# Shaping an antibody against a HicA family toxin

The target is a HicA family toxin from a type II toxin-antitoxin system of an Acidimicrobiaceae bacterium. The site lies mainly on two helices, one rich in positive charge and one near the C-terminus, together with neighbouring strands and loops.

Target sequence: MVRPVSEFPALKANKVLRMLHRIGYRSVRQSGSHVRLEAEGRKPIVFSTHAGQEVPPRHLRDMLVEKAGLSDQEIDALL

Starting antibody Fv: VH: QVQLQESGAEVMKPGASVKISCKATGYTFTKSYMEWMKQRPGGGLEYIGEILPAIGITYYNEKFKGKATFTADTSSNTAYMQLSSLTSEDSAVYYCARDYDDDQYWGQGTTLTVSS VL: DIELTQSPATLSVTPGDSVSLSCRASQSILRLLHWYQQKSHEPPRLLIKYANELMSGIPSRFSGSGSGTDFTLSINSVETEDFGMYFCGQVFQPDITFGGGTKLEIK

In silico complex, binder last:
């Protein structure tokens, strides 16, 4: 899968958390504003939810492509 | 403008099944989740789950697994929730709702009455 | 399940009063809490997202605060259109849960 970083937006952290919930992630451990998210069949994600914080495009691509393993069709539906 | 139009009130007998529809207009139906909520008399709200119409991915609250089933028809921009094996505990108002770019929109509600 | 406890259950006020409604979570949910208003015979309406983000079209007399476990919805100078039910809901986990509600009624 070779979807370039330029095709990913920066998104607010809270919006990304909601996206990850919808593809099966749950919060399984919390330390301050950092949460460890896990989903059956997907790699774990450590995520920060500080107010106003954005997830940069490269990090979003890593989460959706490398960690979650989403197809291009699934990413198009989410974005 | 976003509108969610739910199907009309239903009166059903115990043991039956019912299918509630939610027709969406004013946004790209396939690009956002459709959520479903239950509100019993007395006002308590419960989240049932959601569907992503584009690819049919669903999430069900554990309490409603086996009770609720979601489908969507992208050609008619309509989401559906089927409730099976109805009991009096299923009597409630059921809402569909959609998050759109940090705004949330709710249908008008469908009243379901299950009585013998 | 994350429990949300709202208090008081009923709040009787005169238009022009300022009020605060409380929502307490059974565990930290960071700022992942929404506030909803529901008037009689209407669906709920989202007022505040993520503890303190006022939704478009909601009057500025509404505000939200809090993080972790304790959250507050404030209404500065209640208007007659504000009477109804108020719910909090958490989105920290995908199994969304709601509080039992606070009824804001005219004294």
């Amino acid at each position: 899968m070779v979807r370039p970083v330029s095709e990913f937006p920066a998104l607010k952290a809270n919006k990304v958390l909601r996206m990850l919930h919808r593809i099966g992630y749950r919060s399984v451990r919390q330390s301050g504003s950092h949460v460890r998210l896990e989903a059956e069949g997907r790699k774990p994600i450590v995520f920060s939810t500080h107010a106003g914080q954005e997830v940069p495009p490269r990090h979003l691509r890593d989460m959706l492509v490398e960690k979650a393993g989403l197809s291009d069709q699934e990413i198009d539906a989410l974005l | 403008q976003v509108q969610l139009q739910e199907s009309g009130a239903e009166v059903m007998k115990p043991g039956a099944s019912v299918k509630i529809s939610c027709k969406a207009t004013g946004y790209t139906f396939t690009k956002s989740y459709m959520e479903w909520m239950k509100q019993r008399p007395g006002g308590g709200l419960e989240y049932i789950g959601e569907i992503l119409p584009a690819i049919g991915i669903t999430y069900y609250n554990e309490k409603f697994k086996g009770k609720a089933t979601f489908t969507a028809d992208t050609s008619s921009n309509t989401a559906y929730m089927q409730l099976s094996s109805l009991t009096s505990e299923d009597s409630a108002v059921y809402y569909c709702a959609r998050d759109y770019d940090d705004d949330q929109y709710w249908g008008q509600g469908t009243t379901l009455t299950v009585s013998s | 399940d994350i429990e949300l406890t709202q208090s008081p259950a009923t709040l009787s006020v005169t238009p022009g009063d300022s009020v605060s409604l409380s929502c307490r979570a059974s565990q930290s949910i960071l700022r992942l809490l929404h506030w909803y208003q529901q008037k009689s015979h209407e669906p709920p309406r989202l007022l505040i997202k993520y503890a303190n983000e006022l939704m478009s079209g909601i009057p500025s007399r509404f505000s939200g605060s809090g993080s972790g476990t304790d959250f507050t919805l404030s209404i500065n100078s209640v208007e007659t259109e504000d009477f109804g039910m108020y719910f909090c809901g958490q989105v920290f986990q995908p199994d969304i849960t709601f509080g039992g509600g606070t009824k804001l009624e005219i004294k």

Numbering is sequential along each chain. Antibody residues are marked heavy or light, and all others belong to the target. The structures and binding outcomes here are computed, and none has been measured.

## Trial 1

Problem: What does light Pro94Tyr do in CDR-L3?

Solution: The calculation strongly disfavors it. Proline rests against target His21 and Arg26, whereas with tyrosine the model finds no reliable placement for the antibody. The large ring may not fit here.

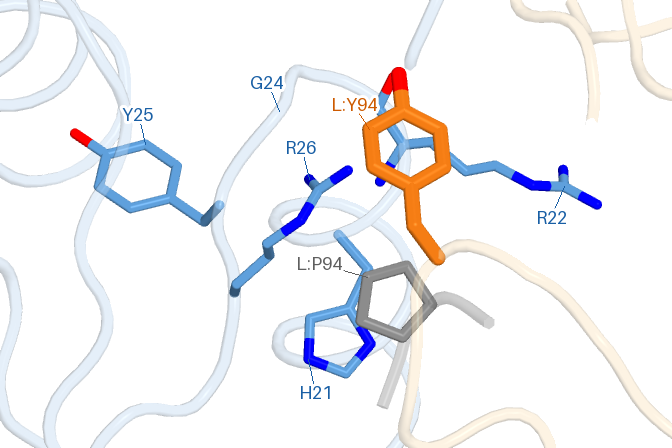
Light Pro94Tyr near target His21, Arg22 and Arg26, with the old side chain gray, the new one orange and target residues blue. Dashes in these pictures mark polar contacts in a single prediction; some don't hold up in repeat predictions, and the text doesn't count them.

## Trial 2

Problem: How does light Leu32Ser fare in CDR-L1?

Solution: Predicted binding is about the same, and leucine stays. Leucine lies against target Asn14 and Leu17, while serine only grazes Leu17. New contacts elsewhere, including heavy Asp101 against target Lys15, may offset the loss.

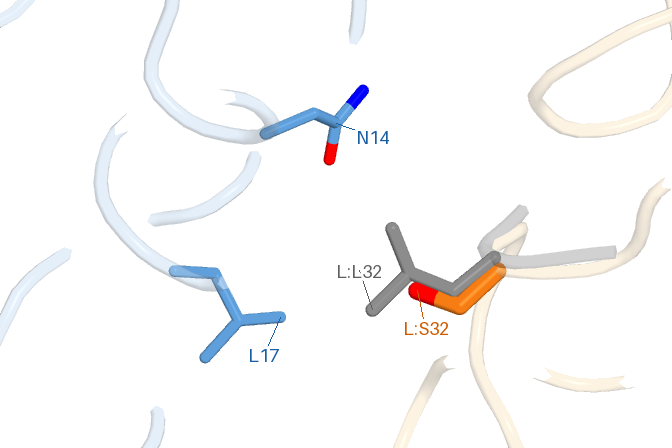
Light Leu32Ser with target Asn14 and Leu17.

## Trial 3

Problem: What follows from heavy Asp99Pro in CDR-H3?

Solution: The model sees little difference, so the running best stands. The salt bridge to target Arg18 disappears, and proline just brushes Arg22. Its neighbours appear to compensate: heavy Tyr100 and heavy Asp101 settle against Arg18, and the latter pairs with Arg22.

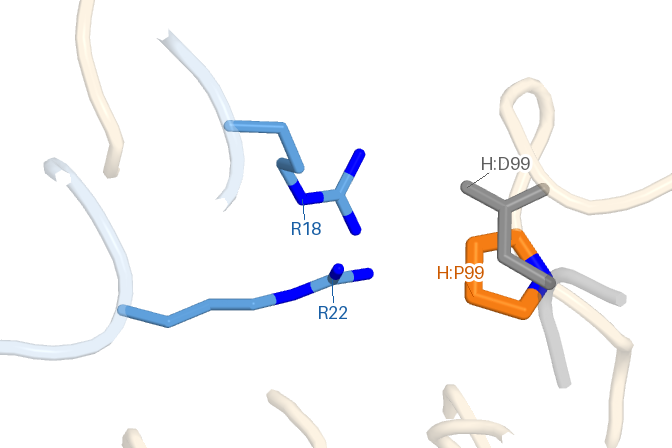
Heavy Asp99Pro with target Arg18 and Arg22.

## Trial 4

Problem: What is the effect of heavy Ser32Gly in CDR-H1?

Solution: It is favored by the calculation and enters the running best. Neither residue touches the target steadily, and contacts between heavy Asp99 and target Arg18 and between light Leu30 and target Thr49 are lost. The contacts do not explain the gain, though glycine may let the loop adopt a more suitable shape.

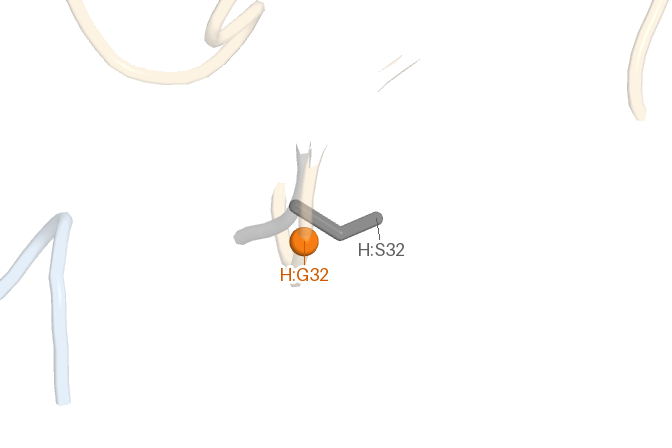
Heavy Ser32Gly, with no target residue close enough to draw.

## Trial 5

Problem: How does the model judge heavy Ile55Tyr in CDR-H2?

Solution: It finds the design far less likely to bind. Isoleucine sits against target Gln73, Glu74 and Ala77. Tyrosine hydrogen-bonds to the Gln73 backbone but keeps only the Ala77 packing, and light Asp95 loses its salt bridge to target Arg26. A snug fit along this helix seems to outweigh an added hydrogen bond.

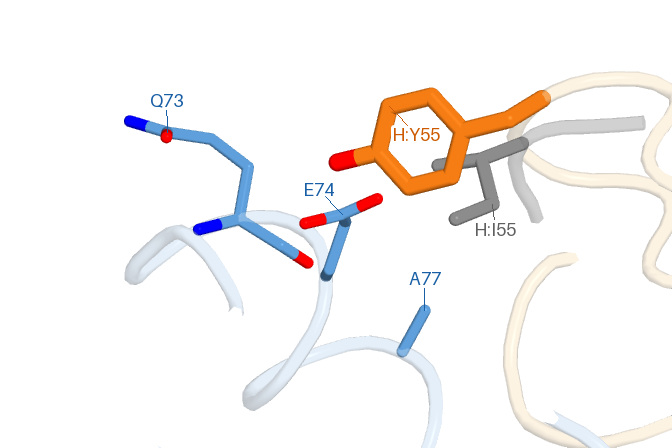
Heavy Ile55Tyr with target Gln73, Glu74 and Ala77.

## Trial 6

Problem: What happens with light Pro94Thr?

Solution: The prediction is essentially level, and proline stays. Threonine trades packing against target His21 and Arg26 for a hydrogen bond to the His21 backbone. Other changes may cancel out: light Tyr50 gains contact with target Lys15 and Arg18, while heavy Glu50 loses its bridge to Arg18.

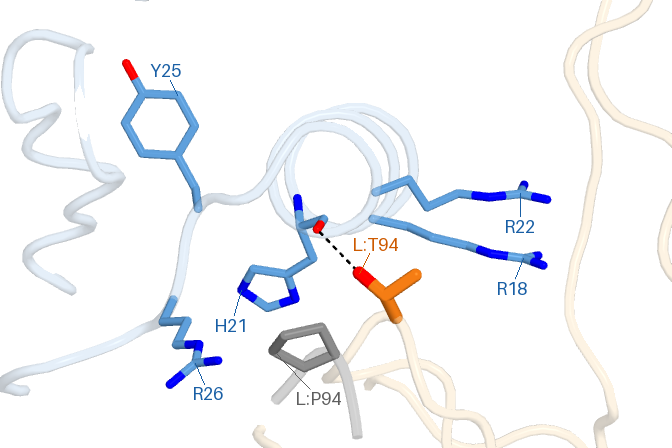
Light Pro94Thr with target His21, Arg22 and Arg26.

## Trial 7

Problem: What does light Leu32Val do?

Solution: By the model, binding becomes less likely. The shorter valine keeps target Leu17 but no longer reaches Asn14. Serine also loses Asn14 without a penalty, so that contact alone cannot explain the result. Valine's branching next to the backbone may suit this loop poorly.

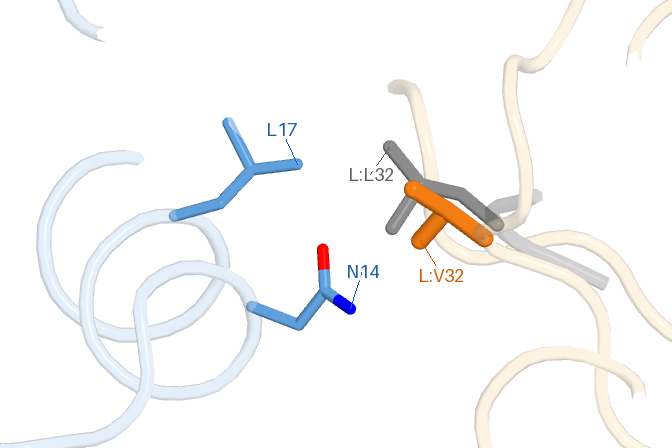
Light Leu32Val with target Asn14 and Leu17.

## Trial 8

Problem: How does the charge reversal heavy Glu50Arg fare in CDR-H2?

Solution: The calculation has no clear preference, and glutamate stays. Salt bridges to target Arg18 and Arg22 give way to a hydrogen bond with the His21 backbone, while packing against Arg22 persists. These bridges seem dispensable, perhaps because other acidic antibody residues lie nearby.

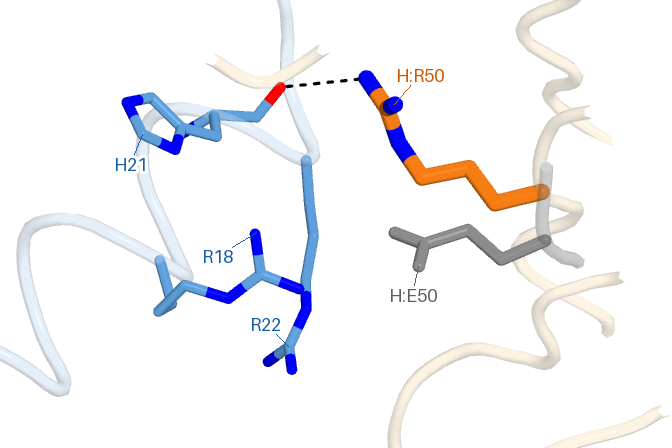
Heavy Glu50Arg with target Arg18, His21 and Arg22.

## Trial 9

Problem: What comes of light Tyr50Lys in CDR-L2?

Solution: The swap is heavily disfavored by the calculation. Tyrosine lies against target Asn14 and hydrogen-bonds to its backbone, but the lysine variant yields no trustworthy complex. Losing the ring and adding positive charge near target Lys15 are both plausible causes.

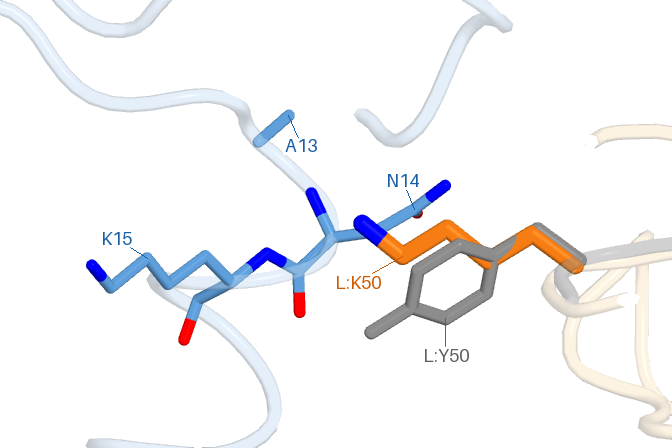
Light Tyr50Lys laid onto the earlier design's pose, with target Ala13, Asn14 and Lys15.

## Trial 10

Problem: How does the design respond to light Pro94Leu?

Solution: It is less likely to bind, by the model. Proline's contacts with target His21 and Arg26 are replaced by packing against Arg22 and a hydrogen bond from leucine's backbone to Arg18. The cost may lie in lost salt bridges, from heavy Glu35 to Arg18 and from heavy Asp99 to Arg22.

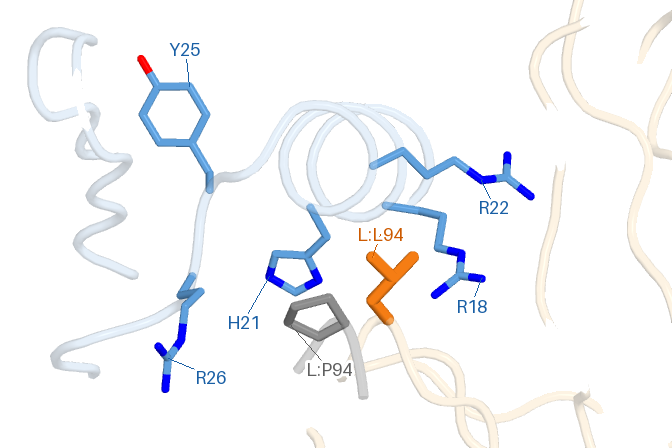
Light Pro94Leu with target Arg18, His21, Arg22 and Arg26.

## Trial 11

Problem: What does light Leu30Gln do in CDR-L1?

Solution: Computed binding hardly moves, and the swap is not kept. Leucine leans on target Gln30. Glutamine hydrogen-bonds to target Gln30, Thr49 and the Gly32 backbone, and touches Ser33. Such bonds may only repay the cost of taking polar groups out of water.

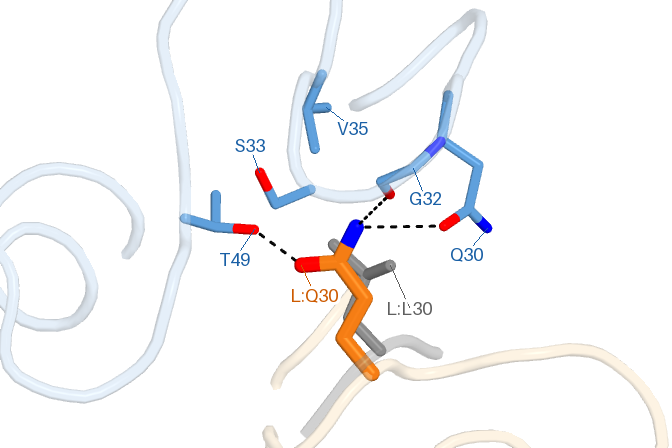
Light Leu30Gln with target Gln30, Gly32, Ser33 and Thr49.

## Trial 12

Problem: What is the effect of heavy Leu52Phe in CDR-H2?

Solution: The calculation disfavors it. Leucine rests on target Ala77, while phenylalanine meets Arg22 and Leu78 instead. Both are hydrophobic, so the rigid ring's shape may be the difficulty.

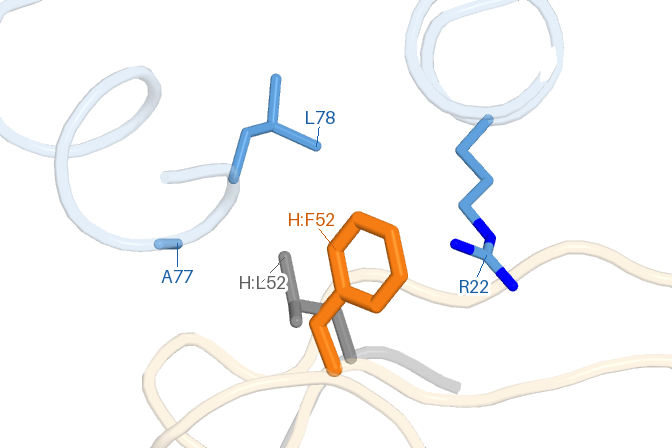
Heavy Leu52Phe with target Arg22, Ala77 and Leu78.

## Trial 13

Problem: What happens with light Pro94Gln?

Solution: The model finds binding more likely, and the swap joins heavy Ser32Gly in the running best. In place of proline's contacts with target His21 and Arg26, glutamine lies along Arg22 and hydrogen-bonds to its backbone. Heavy Asp102 gains a salt bridge to target Lys15, while heavy Glu35 and heavy Glu50 lose theirs to Arg18.

Glutamine may offer a useful mix of reach and polarity, since threonine is shorter, leucine's side chain cannot hydrogen-bond, and tyrosine is much bulkier.

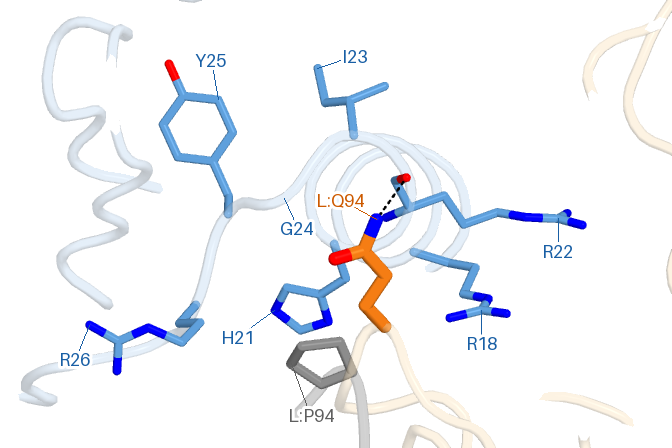
Light Pro94Gln with target Arg18, His21, Arg22 and Arg26.

## Trial 14

Problem: How does heavy Asp101Leu fare in CDR-H3?

Solution: The calculation favors it, and it is carried forward. Aspartate has no lasting target contact, whereas leucine presses against target Lys15 and hydrogen-bonds to it through its own backbone. Heavy Tyr100 also engages target Leu79, although heavy Asp102 loses its bridge to Lys15. Lysine's long hydrocarbon stem probably gives leucine a suitable surface.

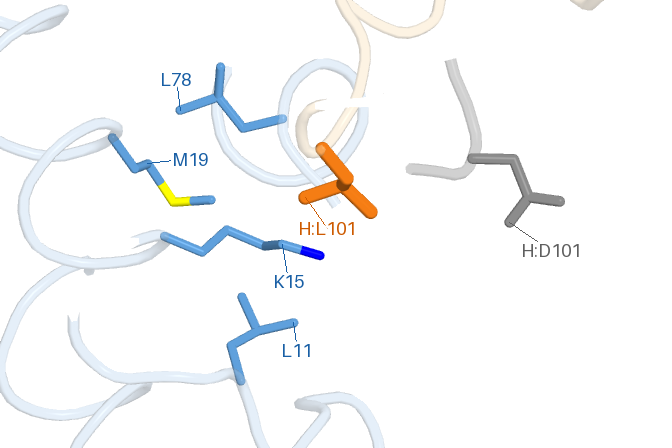
Heavy Asp101Leu, with the old binder laid onto the new pose, near target Leu11, Lys15, Met19 and Leu78.

## Trial 15

Problem: What follows from light Val91Ile in CDR-L3?

Solution: By the model, binding is about as likely as before, so valine stays. Both residues touch target Arg18 and hydrogen-bond to it through their backbone. The extra carbon appears to add little.

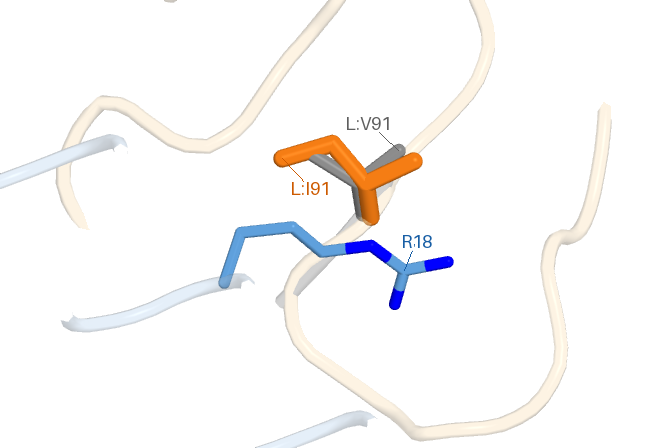
Light Val91Ile with target Arg18.

## Trial 16

Problem: What does heavy Tyr100His do in CDR-H3?

Solution: The calculation rates it about even, leaving the running best unchanged. Histidine keeps the packing against target Leu79, but the hydrogen bonds to that backbone from this position and heavy Lys31 vanish. A regained salt bridge between heavy Asp99 and target Arg18 may compensate.

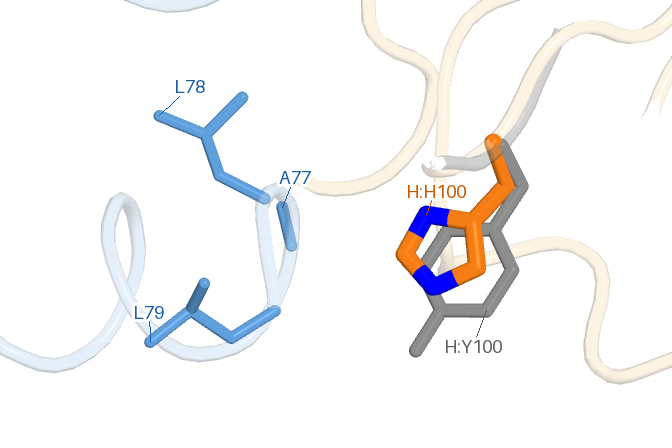
Heavy Tyr100His with target Ala77, Leu78 and Leu79.

## Trial 17

Problem: How does the model judge heavy Leu52Tyr?

Solution: It finds binding far less likely. Leucine now touches target Ala77 and Leu78, but tyrosine keeps only Ala77. Heavy Lys31 loses its hydrogen bonds to the backbones of target Asp76 and Leu79, and heavy Tyr33 leaves Leu78. Together with the phenylalanine result, this suggests that rings here disturb the fit around the target's C-terminus.

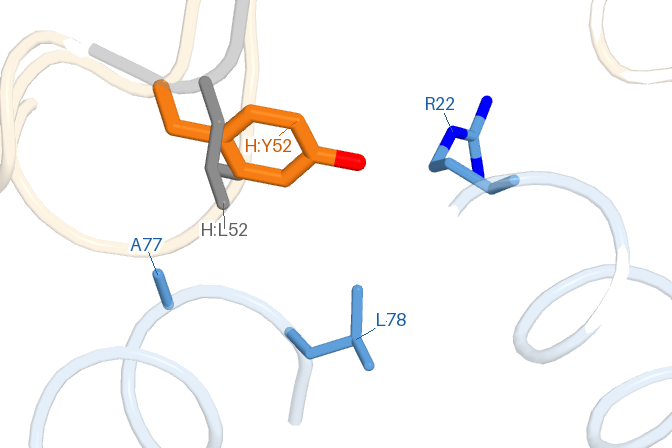
Heavy Leu52Tyr with target Arg22, Ala77 and Leu78.

## The resulting design

The overall best carries heavy Ser32Gly + light Pro94Gln + heavy Asp101Leu. By the model, it is far more likely to bind than the start, and its interface is predicted with confidence.

Final sequence: VH: QVQLQESGAEVMKPGASVKISCKATGYTFTKGYMEWMKQRPGGGLEYIGEILPAIGITYYNEKFKGKATFTADTSSNTAYMQLSSLTSEDSAVYYCARDYLDDQYWGQGTTLTVSS VL: DIELTQSPATLSVTPGDSVSLSCRASQSILRLLHWYQQKSHEPPRLLIKYANELMSGIPSRFSGSGSGTDFTLSINSVETEDFGMYFCGQVFQQDITFGGGTKLEIK

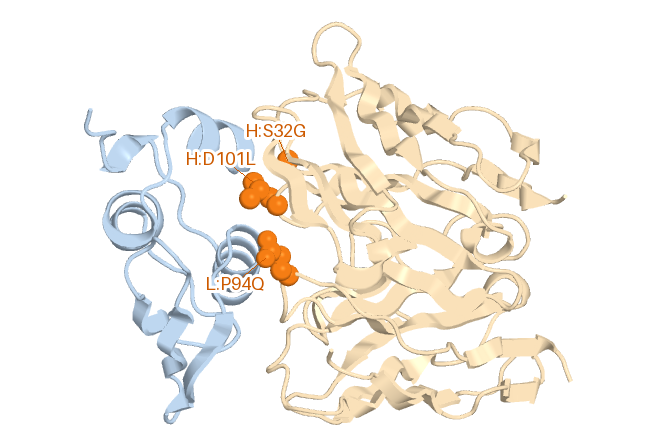
The whole final complex, with the target pale blue, the antibody pale orange and the changed side chains as orange spheres.

## What this target wants

The predictions favor a binder that meets the positively charged helix with both packing and polar contacts. Target Arg22 is surrounded by heavy Tyr33, acids at heavy 35, 50 and 99, and a slender polar glutamine at light 94. Target Lys15 suits leucine at heavy 101, while light Tyr50 spans Asn14, Lys15 and Arg18. Along the C-terminal helix, the model prefers aliphatic side chains at heavy 52 and 55, with glycine at heavy 32.

The predictions argue against aromatic rings at heavy 52, tyrosine at heavy 55, tyrosine or leucine at light 94, lysine at light 50 and valine at light 32. The acids at heavy 50 and 99 each tolerate the swap tried, and extra hydrogen bonds at light 30 bring no computed gain, so fit appears to matter more than simply adding polar contacts.